User: The target is a DUF7668 domain-containing protein from Gammaproteobacteria.

Target sequence: MSQNIVAVEDEHASHPIATDWRPMLAEVVERFVKGDFNLSNPVSGVLPVETDVARHNKDYVTSYGQPLASLSNEVWNSSCAQWMGTHWDIIIDLCTATDGISDLVLTGKVVNINGKAMFTVGLIYVP

Starting minibinder sequence: LNAEDEKIFQEFLERLKAFGVEMEELIAALDPNDIEAIEELKQYLDEELKKFRDEIKQQDNELKFQMKFKLTKFREKIDYRFEQLEAKQN

Predicted complex (target, then binder):
């Protein structure tokens, strides 16, 4: 039986990324795999990417030297979210064609607006 | 976290905190215009953080969540310190 993870408003610990958020997050990563760091066409539930964030992410991934790959299901075993009082900070492990799960992460924030999770794209880097 | 994981996590946090103090001291001693020294320290940071990431990979999933979050927030803080230093360059 697949486990359904719900978002937890717990300021004291990190938790797995909510199951309901994973399709939109995976779609964001698919766009980055295809080189679209700006999300030129909107992704449902995802706010527009700030121009400097998109530029950083493109440059960082390029300098990293391994192409991004689609997320494997295994990334959800180590990717995490933590409630910060008004939003969740999230950290998603990224995959590369060379390494599978790599040292790269995608960061960002989720805010619940009128019962809908809205994602803001953060930075890609090696923590 | 169970009690054993909590102890492992607290010891990880103590080592990360100690490394943070070391990094703050090293950054404070840098000349903002010594580009090579700044890059050497960034390389040292990357090498040491890899050791923390490798430790995280050896833990159970619940502990990984906690450690990864803390490490990532630590790196964000140190990167900001480098940005502040580099803003002083001529």
């Amino acid at each position: 039986m697949s486990q359904n993870i719900v978002a937890v408003e717990d300021e004291h610990a990190s938790h797995p990324i909510a199951t309901d958020w994973r399709p939109m997050l995976a779609e964001v990563v698919e766009r980055f795999v295809k080189g679209d760091f700006n999300l030129s066409n909107p992704v449902s539930g995802v706010l527009p990417v700030e121009t400097d964030v998109a530029r950083h992410n493109k440059d960082y991934v390029t300098s990293y030297g391994q192409p991004l790959a689609s997320l494997s299901n295994e990334v959800w075993n180590s990717s995490c979210a933590q409630w910060m009082g008004t939003h969740w900070d999230i950290i998603i492990d990224l995959c590369t064609a060379t390494d599978g799960i790599s040292d790269l992460v995608l960061t960002g924030k989720v805010v619940n607006i009128n019962g809908k999770a809205m994602f803001t794209v953060g930075l890609i880097y090696v923590p | 976290l169970n009690a054993e994981d909590e102890k492992i996590f607290q010891e990880f946090l103590e080592r990360l905190k100690a490394f943070g103090v070391e990094m703050e001291e090293l950054i404070a001693a840098l000349d903002p215009n010594d580009i090579e020294a700044i890059e050497e320290l960034k390389q040292y940071l990357d090498e040491e953080l890899k050791k923390f990431r490798d430790e995280i990979k050896q833990q159970d999933n619940e502990l990984k969540f906690q450690m990864k979050f803390k490490l990532t927030k630590f790196r964000e803080k140190i990167d900001y310190r480098f940005e502040q230093l580099e803003a002083k360059q001529n």

Expert: Every structure and binding effect discussed here is a computed prediction, not a measurement.

User: What happens with leucine in place of the binder's Glu76?

Expert: The design scores below the starting sequence. Glu76, on the binder's third helix, only grazes the target's Thr107 and Tyr125, while leucine settles against Tyr125. That added nonpolar contact does not explain the setback, though losing the charge may matter. The starting sequence remains the working design.

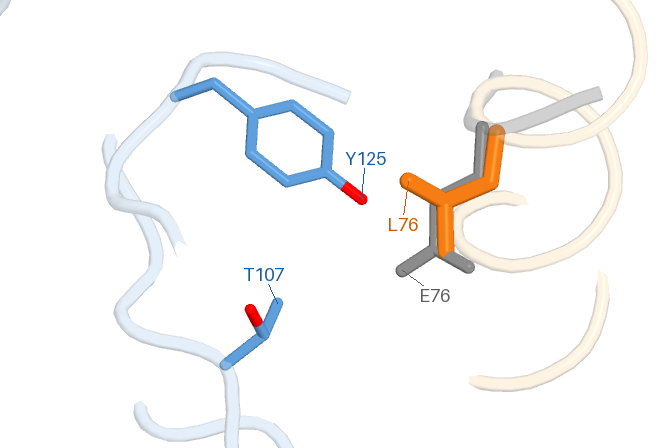
Leucine in place of Glu76 near the target's Thr107 and Tyr125, with the old side chain gray, the new one orange and target residues blue. Dashes in these pictures mark polar contacts in a single prediction; the text follows the consensus of the predictions, so the two can differ.

User: What about arginine in place of Lys68, on the same helix?

Expert: It is predicted to be very damaging. Lys68 lies against the target's Ser78 and Ile91 and forms a salt bridge with Asp93. Arginine keeps the bridge but loses the packing. Positive charge alone seems insufficient, perhaps because arginine's broad, flat tip fits less well than lysine's slender chain.

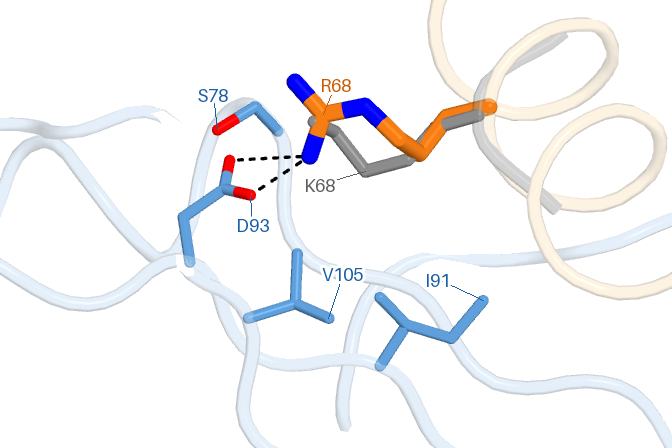
Arginine in place of Lys68, with the target's Ser78, Ile91, Asp93 and Val105.

User: And valine in place of Arg53, on the second helix?

Expert: This comes out far behind in the prediction. Arg53 rests against the target's Asp103, pairs with its charge and hydrogen-bonds to the backbone of Pro127. With valine, the model gives no reliable bound arrangement, so the new contacts are uncertain. A short nonpolar side chain cannot supply either polar interaction, which probably accounts for the loss.

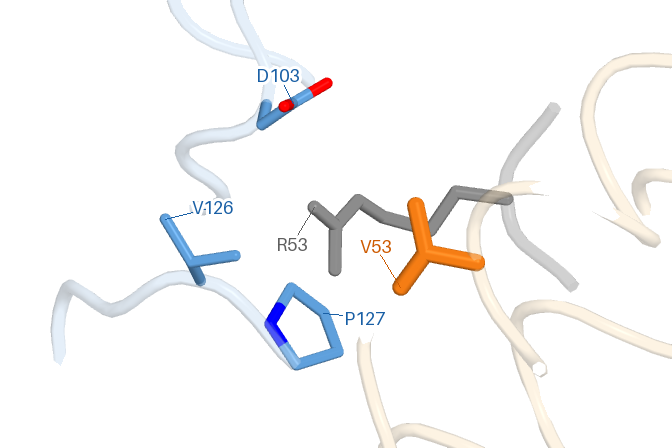
Valine in place of Arg53, with the target's Asp103, Val126 and Pro127.

User: How does valine fare in place of Phe69?

Expert: It is far inferior by the score. On the third helix, Phe69 spreads across the target's strand residues Cys80, Gln82, Asp89 and Ile91. Valine keeps only Gln82 of these and picks up the target's Ser14. The binder's Gln66 also trades its packing against Ser14 for a hydrogen bond from its own backbone. Valine looks too small to cover the strands.

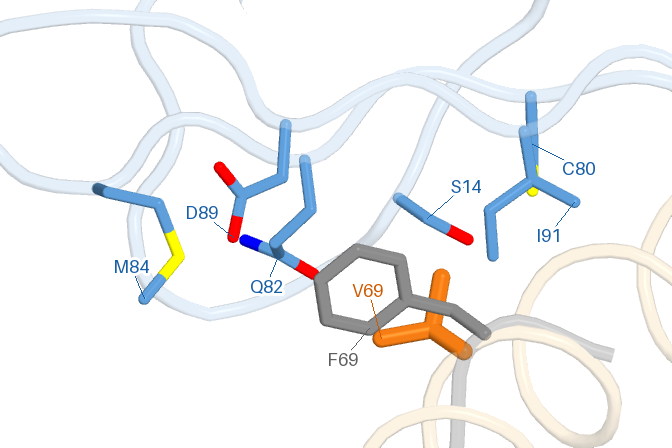
Valine in place of Phe69, with target residues including Ser14, Cys80, Gln82 and Ile91.

User: What about leucine in place of Phe69?

Expert: Leucine also scores far below the working design. Though larger than valine, it likewise reaches just the target's Ser14 and Gln82, giving up Cys80, Asp89 and Ile91. This patch appears to need the breadth of an aromatic ring, beyond simple hydrophobicity.

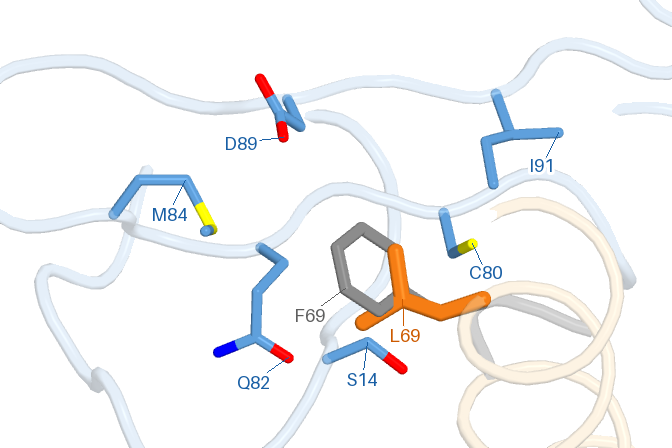
Leucine in place of Phe69, with target residues including Ser14, Gln82, Asp89 and Ile91.

User: What does valine do in place of Lys68?

Expert: The mutation is predicted to be highly damaging. The salt bridge to the target's Asp93 disappears, and valine only brushes Ser78, Cys80 and Ile91. The binder's Phe69 gains contact with the target's Ser14, but that does not compensate. Taken with the arginine result, this suggests the site needs charge and close packing together.

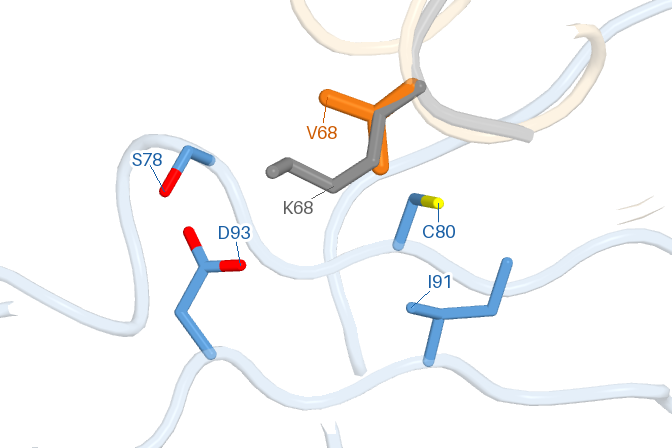
Valine in place of Lys68, with the target's Ser78, Cys80, Ile91 and Asp93.

User: How about isoleucine in place of Gln66?

Expert: That design comes out behind in the prediction. From the third helix, Gln66 sits against Ala13 and Ser14 in a target loop and hydrogen-bonds to the Ser14 backbone. Isoleucine still touches Ser14 but loses Ala13 and the bond. The exposed loop backbone probably favors a polar partner.

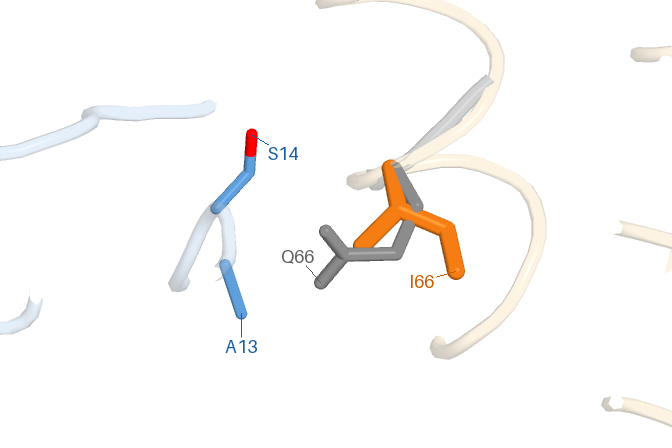
Isoleucine in place of Gln66, with the target's Ala13 and Ser14.

User: And arginine in place of Lys64?

Expert: It is predicted to be tolerated, scoring about level with the working design. Lys64, on the third helix, only skims the target's Ser78, and arginine finds no consistent partner. Exchanging positive residues at the rim seems to matter little. The working design keeps lysine.

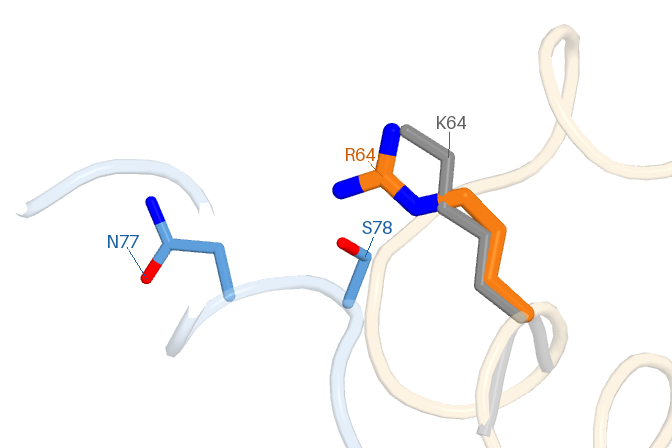
Arginine in place of Lys64, with the target's Asn77 and Ser78.

User: What happens with histidine in place of Arg53?

Expert: By the score, it is greatly inferior. Histidine preserves the hydrogen bond to the backbone of the target's Pro127 but loses both the packing and the salt bridge with Asp103. Elsewhere, the binder's Lys68 comes away from the target's Ser78 and Ile91, while Phe69 gains contact with Ser14. Histidine is shorter and mostly uncharged, so, like the valine result, this points to a need for a long, positive side chain.

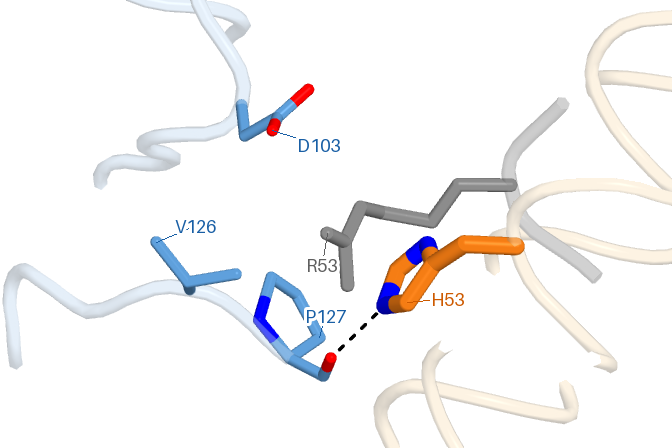
Histidine in place of Arg53, with the target's Asp103, Val126 and Pro127.

User: What about valine in place of Thr72?

Expert: This mutation is predicted to be advantageous. Thr72, on the third helix, rests against the target's Ile91. Valine holds that contact and adds Pro127, although the binder's Lys68 loses its packing with the target's Ser78. Valine has nearly threonine's shape, with a methyl replacing the hydroxyl, which likely suits these nonpolar neighbors. The working design now carries Val72.

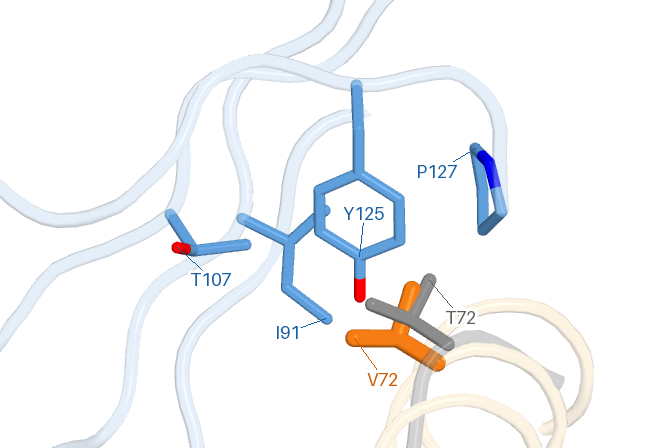
Valine in place of Thr72, with the target's Ile91, Thr107, Tyr125 and Pro127.

User: On that background, how does methionine do in place of Arg75?

Expert: It scores far below the working design. Arg75, also on the third helix, lies against the target's Pro127 and hydrogen-bonds to the backbone of Val126. Methionine retains the Pro127 contact but cannot donate that bond. Farther off, the binder's Phe65 loses its backbone hydrogen bond to the target's Ser14. Packing alone seems too little to hold the end of the target's chain.

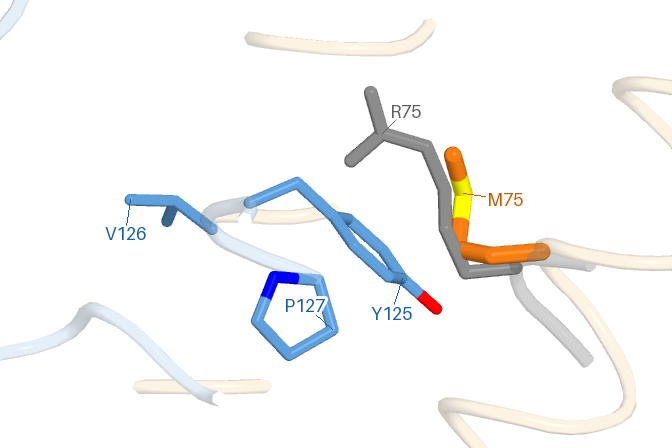
Methionine in place of Arg75, with the target's Tyr125, Val126 and Pro127.

User: And tryptophan in place of Gln66?

Expert: The prediction puts it behind. Tryptophan leans on the target's Ala13 but gives up Ser14, including the hydrogen bond to its backbone. As with isoleucine, partial contact with the loop apparently cannot replace glutamine's amide.

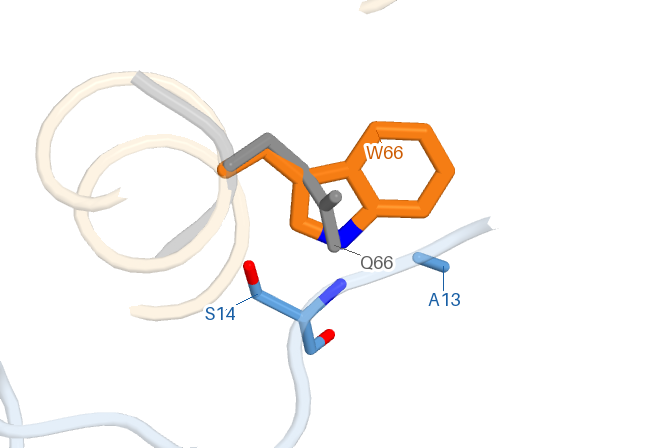
Tryptophan in place of Gln66, with the target's Ala13 and Ser14.

User: What does alanine do in place of Val72?

Expert: The design is inferior by the score. Alanine still meets the target's Ile91 but falls short of Pro127, while the binder's Lys68 regains its packing with the target's Ser78. Threonine also lacks the Pro127 contact, so valine's advantage plausibly comes from spanning Ile91 and Pro127. Val72 stays.

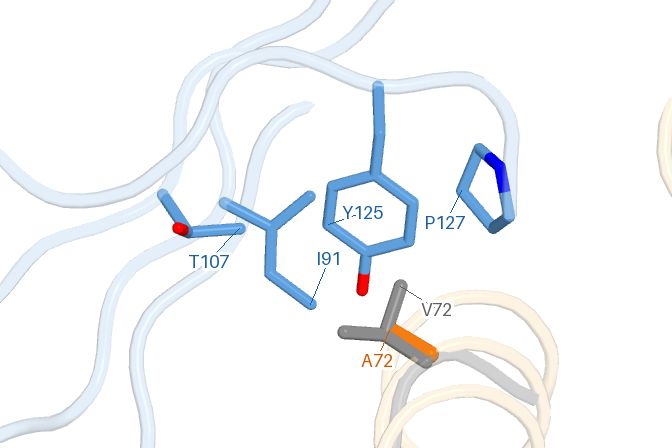
Alanine in place of Val72, with the target's Ile91, Thr107, Tyr125 and Pro127.

User: How about valine in place of Glu76?

Expert: It is predicted to be severely damaging. Glutamate and valine each make only glancing contact with the target's Tyr125. Elsewhere, the binder's Lys68 gains packing with the target's Ser78, and Gln66 loses packing with Ser14. These shifts do not readily explain so large a drop. Both valine and leucine remove a charge that may be useful, and valine is also less suited to a helix.

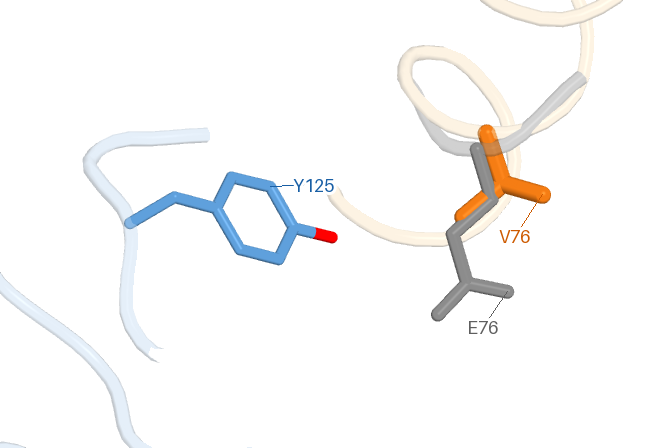
Valine in place of Glu76, with the target's Tyr125.

User: What happens with asparagine in place of Phe65?

Expert: This is predicted to be tolerated, with essentially no change. Phe65, on the third helix, touches the target's Ser14, Pro16 and the stretch from Asn77 to Cys80. Asparagine packs only against Cys80, though the hydrogen bond from the binder's backbone to Ser14 survives. The ring may contribute less than its broad footprint suggests, perhaps because much of this surface is polar. The working design keeps Phe65.

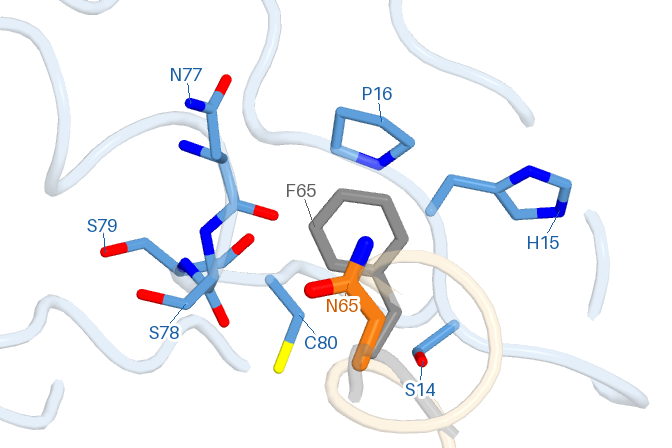
Asparagine in place of Phe65, with target residues including Ser14, Pro16, Asn77 and Cys80.

User: And asparagine in place of Phe69?

Expert: Here asparagine scores below the working design. In this background, Phe69 covers the target's Gln82, Met84, Asp89 and Ile91. Asparagine exchanges all that for a hydrogen bond to Gln82. The bond may explain why the drop is milder than with valine or leucine, although those designs have Thr72. None of them reproduces the ring's coverage.

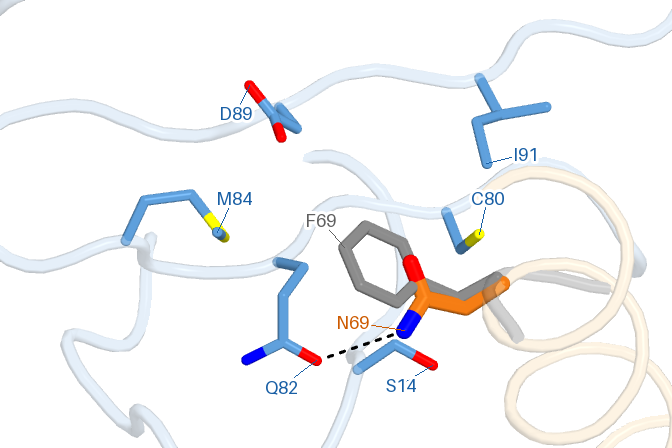
Asparagine in place of Phe69, with target residues including Gln82, Met84, Asp89 and Ile91.

User: What about methionine in place of Gln66?

Expert: Methionine comes out behind in the prediction. It merely grazes the target's His12, Ala13 and Ser14, and the side-chain hydrogen bond to the Ser14 backbone is gone. The binder's Phe65 loses its own backbone bond to Ser14 as well. Since methionine is close to glutamine in length, the missing amide is the likely cause, as with isoleucine and tryptophan.

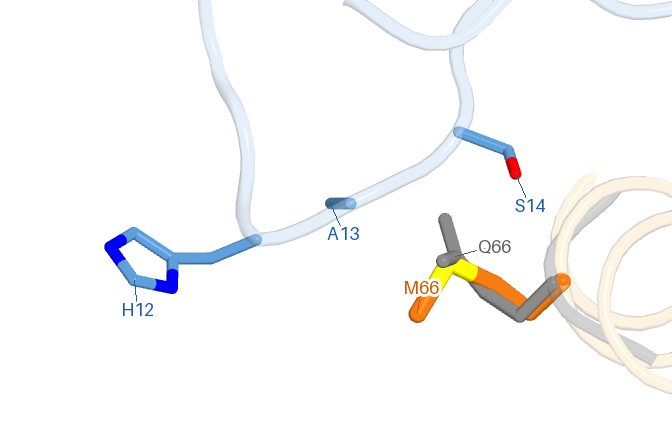
Methionine in place of Gln66, with the target's His12, Ala13 and Ser14.

User: How does arginine fare in place of Phe65?

Expert: It is superior by the score. Arginine keeps the backbone hydrogen bond to the target's Ser14 and the packing against Pro16, Ser78, Ser79 and Cys80. It gives up packing with Ser14 and Asn77 but adds a hydrogen bond to the Asn77 backbone. Meanwhile, the binder's Arg75 shifts its packing from the target's Pro127 to Tyr125. Arginine probably benefits from combining reach with a polar tip, whereas phenylalanine and asparagine each offer only part of that. Arg65 joins the working design.

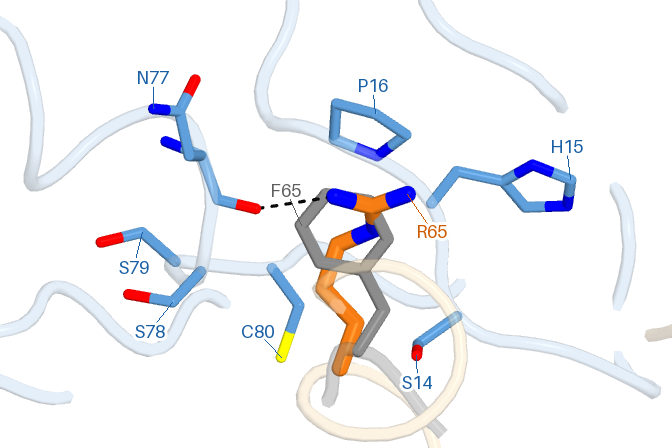
Arginine in place of Phe65, with target residues including Ser14, Pro16 and Asn77 through Cys80.

User: Which design is best overall?

Expert: It is the one with valine in place of Thr72 and arginine in place of Phe65. It scores far above the starting sequence, and its interface is predicted with confidence.

Final sequence: LNAEDEKIFQEFLERLKAFGVEMEELIAALDPNDIEAIEELKQYLDEELKKFRDEIKQQDNELKRQMKFKLVKFREKIDYRFEQLEAKQN

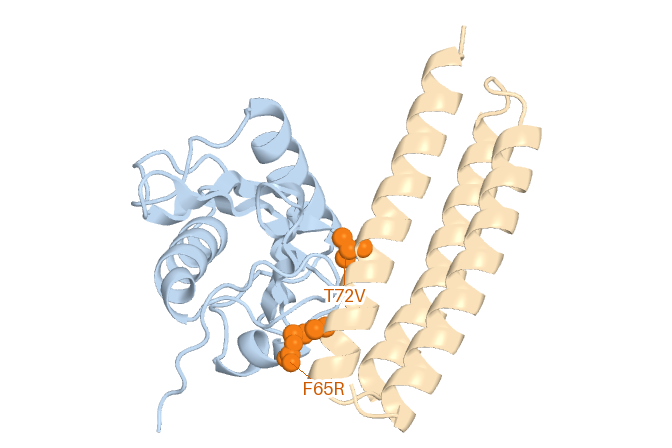
The whole final complex, with the target pale blue, the binder pale orange and the changed side chains, Arg65 and Val72, as orange spheres.

User: What does this target want from a binder?

Expert: The predictions favor a nonpolar center surrounded by well-placed polar side chains, mostly on the binder's third helix. Position 69 calls for phenylalanine's broad ring across the target's strands, around Cys80, Gln82, Met84, Asp89 and Ile91. Beside it, position 72 does best with valine, which spans the target's Ile91 and Pro127.

Around that center, the binder's Arg53 pairs with the target's Asp103, and Lys68 pairs with Asp93 while lying against Ile91. The binder's Lys57 and Lys73 form further salt bridges to Asp103 and Asp89, though no mutation tests them. Exposed target backbone favors hydrogen-bond donors on the binder: Arg65 for Asn77, Gln66 for Ser14, Arg75 for Val126 and Arg53 for Pro127.

On the binder, the predictions argue against shrinking Phe69 or Val72, shortening Arg53, and putting hydrophobic residues at 66, 75 or 76. Even a swap that preserves charge depends on its setting: arginine is tolerated at peripheral position 64, but is predicted to be very damaging at 68, where lysine supplies both the charge and the fit.